# Design review: a helical minibinder against a Mycoplasmopsis Smr/MutS family protein

The starting design was a 64-residue minibinder that laid two helices against a Smr/MutS family protein from Mycoplasmopsis.

Target sequence, possibly a single domain of the protein: MKKRHVVDLHGLTVQEALSKVMLAWDDAFENYCDELQVITGKGSGALKTSVEDMLIKEGHQYYEEPDTSSFIINITDEVEEDPLDSDKYN

Starting binder: SRDRARLRWLAQRVQYLERIIRNNPGLSPEGRAFYFRLYRVFDALYRAQEFVVFEEEQRERRQQ

Co-folded model of the target and the binder:
């Protein structure tokens, strides 16, 4: 089962929302979570657009969960790790 | 490893915030101060994580 950390951005400015996402992401690492759920809400769309722009520009794996007005971000460590390199140190 | 992935993520945060502070001429003084405080937080987290990864590498070396 995947462990999910949740952050809710409703009512925030874009600046506050982006900072909250970044801090929640670090918390998700600290708590050994596999996914970060970012609730953007259905408001003006400015939060949704700004969060998605960051995700696309930085190349993160994510999908939308429309029922919760959320992005679900994969924060596992699979892309940059070489499993054979890890074995070299053991 | 997860610790190395977190270090890379934190490095990415520090670089991103530094670029916003330096390269966003439309940023208000309040906005700049806000991003600078956030930069200091992520820089501190990055430095702490550097130590975590360094310690793990030293332990791995001793086990070889």

On the binder's first helix, Arg2 hydrogen-bonded to the target backbone around Phe29, Arg6 paired with target Asp26 and Glu30, and Arg13 paired with target Glu58. Between them, Trp9 lay on target Met22, Trp25 and Phe29. The second helix covered target Gln15, Ser19, Met22 and Leu23 with Phe34, Tyr35, Leu38 and Phe42.

Nothing was measured in the laboratory; all structures and effects on binding were computed. Each mutant was compared with its parent, the best design up to that point.

## Trp9 to Phe

After Trp9 was changed to Phe, the binder was predicted to bind far more loosely. The indole had covered target Met22, Trp25 and Phe29. A smaller ring may have filled that patch poorly, but the mutant could not be placed reliably enough to tell.

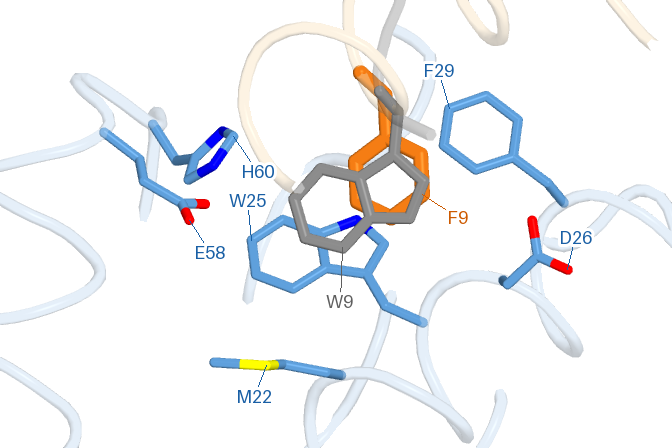
Binder Trp9 to Phe, with the old side chain gray, the new one orange, and target residues including Met22, Trp25 and Phe29 blue. The close-ups each come from a single predicted structure, whose polar contacts are dashed; the text goes by what most predictions agree on, which may be fewer bonds.

## Ser1 to Tyr

The Ser1 to Tyr mutant's affinity was estimated to be lower than the parent's. Serine had grazed target Asp77, whereas tyrosine found no lasting partner. So small a difference hardly explained the decline.

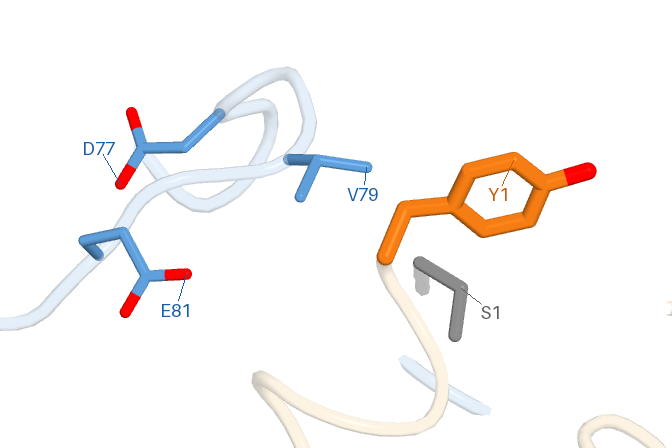
Binder Ser1 to Tyr near target Asp77, Val79 and Glu81.

## Leu10 to Tyr and Gln15 to Arg

Changing binder Leu10 to Tyr and Gln15 to Arg improved predicted affinity, and this mutant became the parent. Before and after, position 10 only brushed target Asp26, and position 15 held no steady contact.

Elsewhere, binder Arg2 gained a salt bridge to target Asp77, and Trp9 shifted from target Phe29 toward Gly59. Binder Arg6 lost its bridge to target Asp26, and Leu38 left target Leu23. The benefit may have come from this reseating, and neither change could be credited alone.

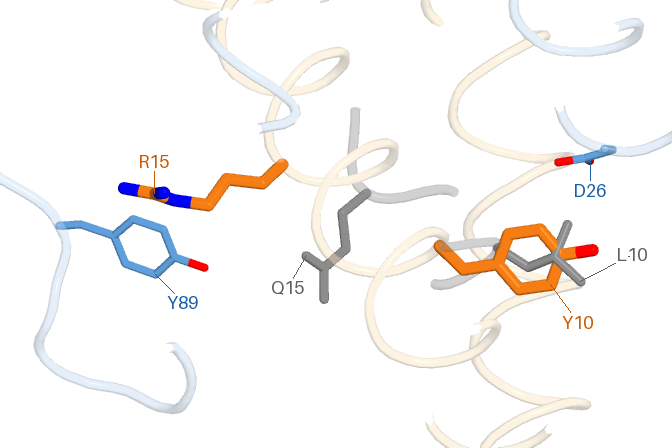
Binder Leu10 to Tyr and Gln15 to Arg, with target Asp26 and Tyr89.

## Arg8 to Ile

With Arg8 changed to Ile, the binder was expected to bind about as before, and the parent was kept. Arginine had lacked a steady partner. Isoleucine rested against target Val79, but binder Arg2 lost its packing against target Asp77, perhaps cancelling the gain.

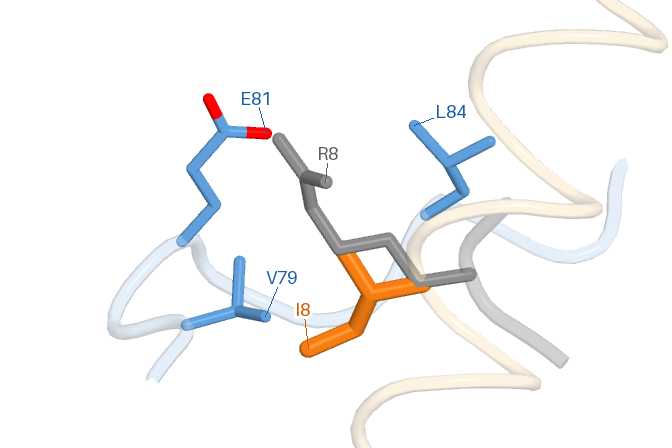
Binder Arg8 to Ile near target Val79, Glu81 and Leu84.

## Arg6 to Glu

Estimated affinity for the Arg6 to Glu mutant was far below the parent's. Both side chains touched target Phe29, but glutamate gave up the salt bridge to target Glu30 and probably met repulsion there. Binder Arg2 and Ala5 also lost hold of target Asp77, and new contacts with target Glu58, Glu78 and Val79 evidently did not compensate.

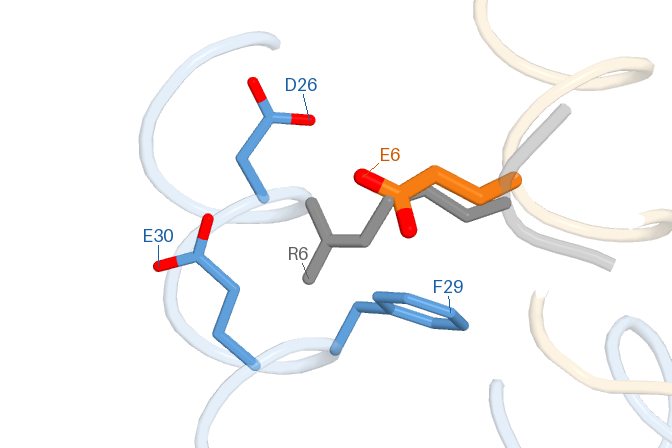
Binder Arg6 to Glu beside target Asp26, Phe29 and Glu30.

## Trp9 to Phe in the Tyr10 parent

Trp9 to Phe brought a steep decline in predicted affinity from this parent. Phenylalanine kept target Trp25 and His60 but traded Gly59 for Phe29. Binder Arg2 stopped packing against that Phe29, and Arg13 lost a bridge to target Asp26, suggesting that the larger ring helped seat its neighbours.

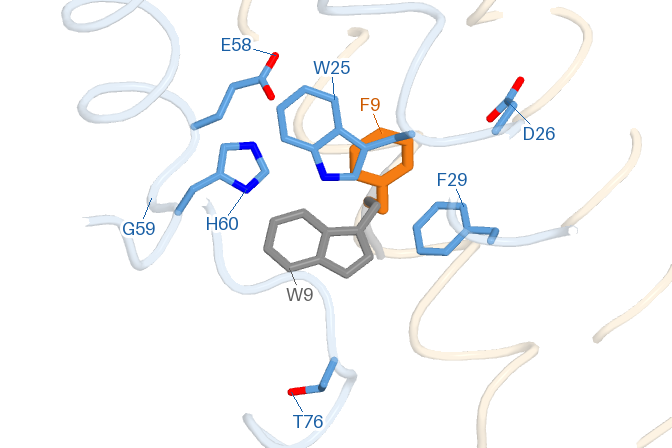
Binder Trp9 to Phe among target Trp25, Phe29, Gly59 and His60.

## Gln12 to Asp

After Gln12 was changed to Asp, modelled binding was much looser. Glutamine had lain against target Glu58, so aspartate plausibly set two negative charges side by side. The mutant gave no dependable bound structure in which to check this.

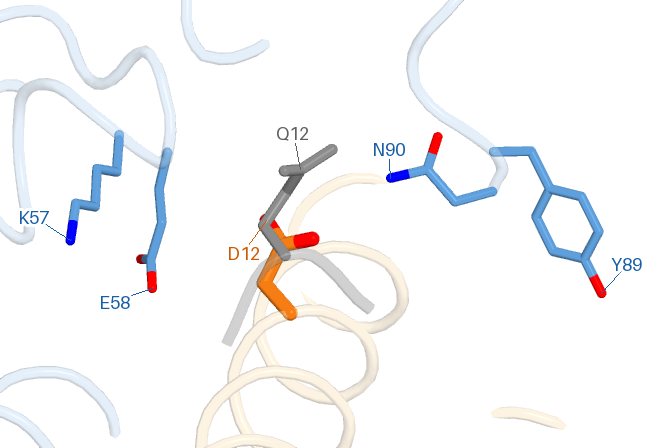
Binder Gln12 to Asp near target Lys57 and Glu58.

## Leu17 to Arg and Tyr35 to Leu

The mutant combining Leu17 to Arg with Tyr35 to Leu had far lower estimated affinity than the parent. Leu17 had touched target Met22, and Tyr35 had covered target Gln15 and Leu18; where their replacements sat was uncertain. Either a charge on a hydrophobic patch or the loss of an aromatic ring could have been responsible.

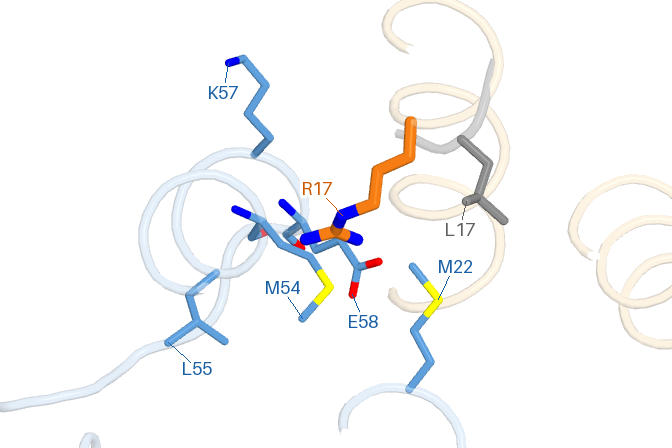
Binder Leu17 to Arg, with the mutant overlaid on the parent's pose, near target Met22, Met54 and Glu58.

## Arg2 to Ser

Arg2 to Ser caused a large drop in computed affinity. Arginine had hydrogen-bonded to the backbone of target Phe29, lain against Phe29 and Tyr32, and paired with Asp77. Short, neutral serine presumably could not span these partners, and no convincing binding position emerged.

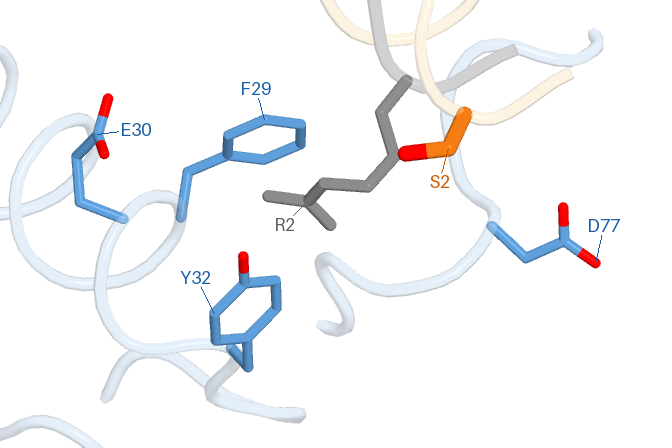
Binder Arg2 to Ser near target Phe29, Tyr32 and Asp77.

## Arg2 to Asp and Arg4 to Gln

With Arg2 changed to Asp and Arg4 to Gln, the binder was predicted to hold far more weakly. Its placement was unresolved. Arg4 had only skimmed target Val79, so losing the well-connected Arg2 was the likelier cause, as the serine mutant also suggested, although these two changes were not separated.

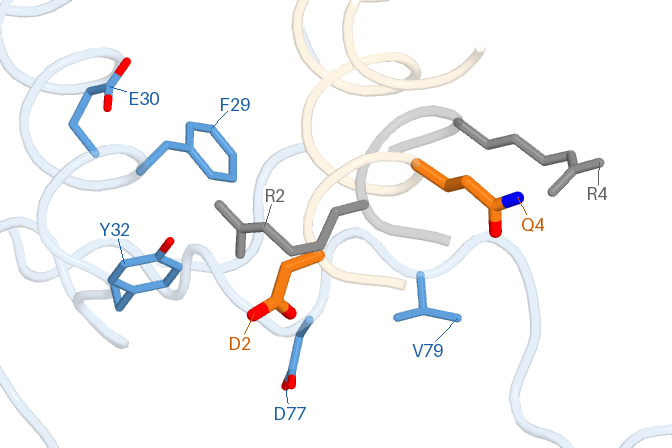
Binder Arg2 to Asp and Arg4 to Gln, with target Phe29, Tyr32, Asp77 and Val79.

## Tyr10 to Phe

The Tyr10 to Phe mutant's affinity was estimated to be higher than the parent's, and it became the new parent. Both rings made only glancing contact with target Asp26. Binder Ala5 gained packing against target Phe29, while Arg13 lost a hydrogen bond to the backbone of target Met22. The hydroxyl appeared dispensable, but the contacts did not clearly show why removing it helped.

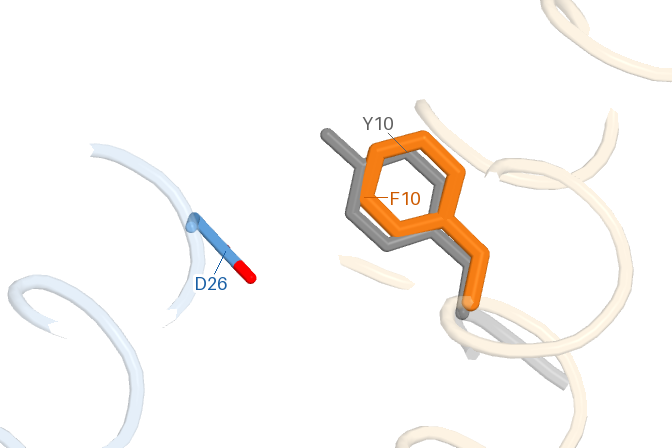
Binder Tyr10 to Phe beside target Asp26.

## Trp9 to Phe in the Phe10 parent

Trp9 to Phe again lowered predicted affinity sharply. Here tryptophan touched target Trp25, Gly59 and His60 and hydrogen-bonded to the Thr76 backbone. Phenylalanine exchanged Gly59 for Val79 and, having no ring NH, lost that bond. Because earlier parents without the bond had also suffered, the indole's size and shape probably mattered too.

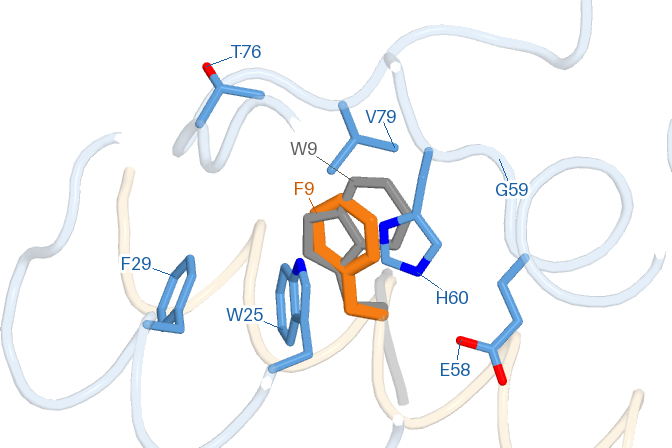
Binder Trp9 to Phe among target Trp25, Gly59, His60, Thr76 and Val79.

## Val14 to Ala

After binder Val14 was changed to Ala, expected binding stayed about the same, and the change was not kept. Valine had made no lasting contact, whereas Ala14 and Ala11 met target Tyr89, and binder Arg15 paired with target Asp87. These gains may have been offset as binder Arg2 lost its bridge to target Asp77 and Trp9 its bond to target Thr76.

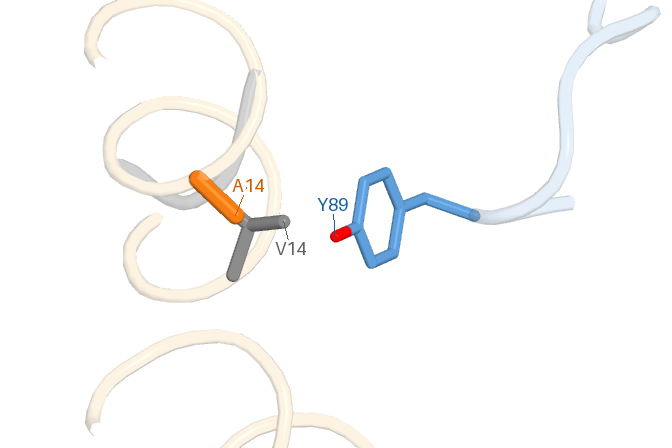
Binder Val14 to Ala beside target Tyr89.

## Trp9 to Phe and Phe34 to His

Estimated affinity with Trp9 to Phe and Phe34 to His was far below the parent's. Phe34 had rested on target Gln15 and Ser19, and histidine hydrogen-bonded to both. Phe9, however, lost target Gly59 and Thr76. That change had been enough for a large decline by itself, and the new polar contacts did not rescue it.

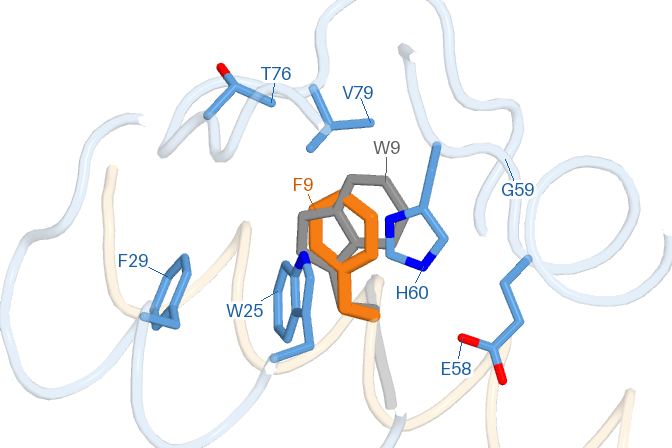
Binder Trp9 to Phe near target Trp25, Gly59, His60 and Thr76.

## Trp9 to Phe and Arg13 to Ser

Trp9 to Phe together with Arg13 to Ser reduced computed affinity. Phe9 lost target Gly59 and Thr76 but reached Met22. Ser13 gave up arginine's bridges to target Asp26 and Glu58, while binder Arg6 and Phe10 engaged that aspartate instead. The decline was milder than with Phe9 alone, perhaps through this rearrangement, so Arg13 did not appear essential in that setting.

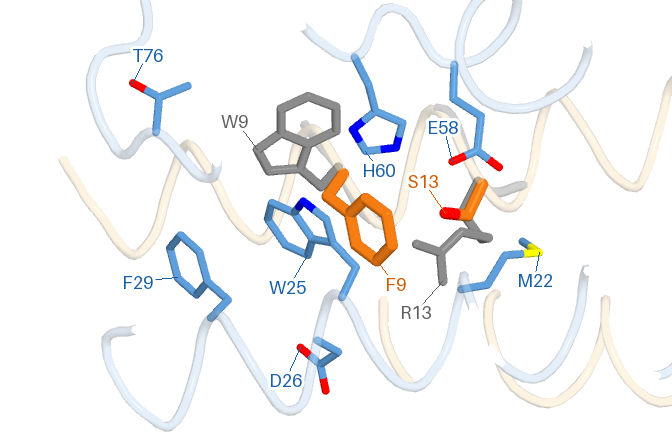
Binder Trp9 to Phe and Arg13 to Ser, with target Met22, Trp25, Asp26 and Glu58.

## Arg8 to Lys and Arg13 to Tyr

After Arg8 was changed to Lys and Arg13 to Tyr, the binder was predicted to bind much more loosely. Lys8 added a contact with target Val79. Tyr13 kept its packing against target Met22 and Glu58 but lost both salt bridges and spread onto Trp25 and His60. It may have crowded binder Trp9, which lost its bond to target Thr76, though neither change was tested alone.

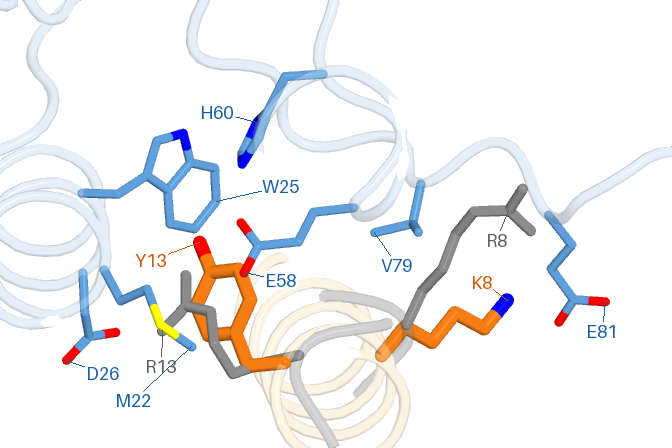
Binder Arg8 to Lys and Arg13 to Tyr, with target Met22, Trp25, Glu58, His60 and Val79.

## The final design and what the target favored

The best design carried Leu10 to Phe, by way of Tyr, and Gln15 to Arg. It was predicted to bind far better than the start, with a confidently modelled interface.

Final binder: SRDRARLRWFAQRVRYLERIIRNNPGLSPEGRAFYFRLYRVFDALYRAQEFVVFEEEQRERRQQ

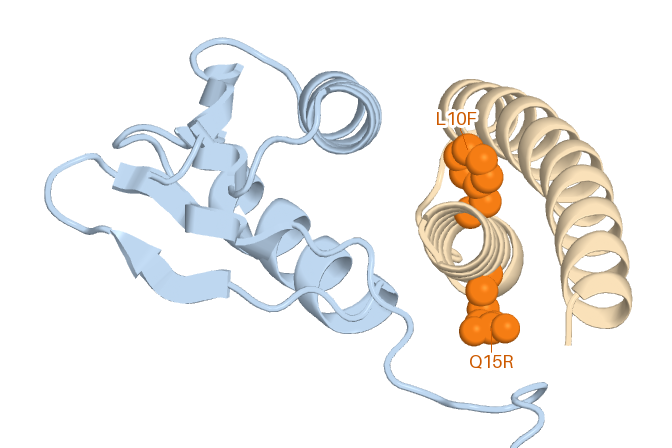
The final complex, with the target pale blue, the binder pale orange, and the changed binder side chains Phe10 and Arg15 as orange spheres.

The predictions favored a first helix that set tryptophan at position 9 against target Trp25, Gly59 and His60, with long, positive side chains reaching the surrounding acids. Binder Arg2 served target Phe29, Tyr32 and Asp77, and Arg6 served Glu30. Binder Arg13 bridged target Asp26 and Glu58, though the evidence that it was needed was mixed. Binder Tyr16, Leu17 and Phe42 gave target Met22 hydrophobic cover, and Phe34 and Tyr35 covered target Gln15, but none of these was tested singly.

The predictions disfavored phenylalanine at binder position 9, acids at 6 or 12, a short side chain at 2 and tyrosine at 1. Extra contacts with the target's C-terminal stretch brought no net benefit. The predicted gains came at the edge of the interface, with Phe10 and possibly Arg15, while the central side chains were kept.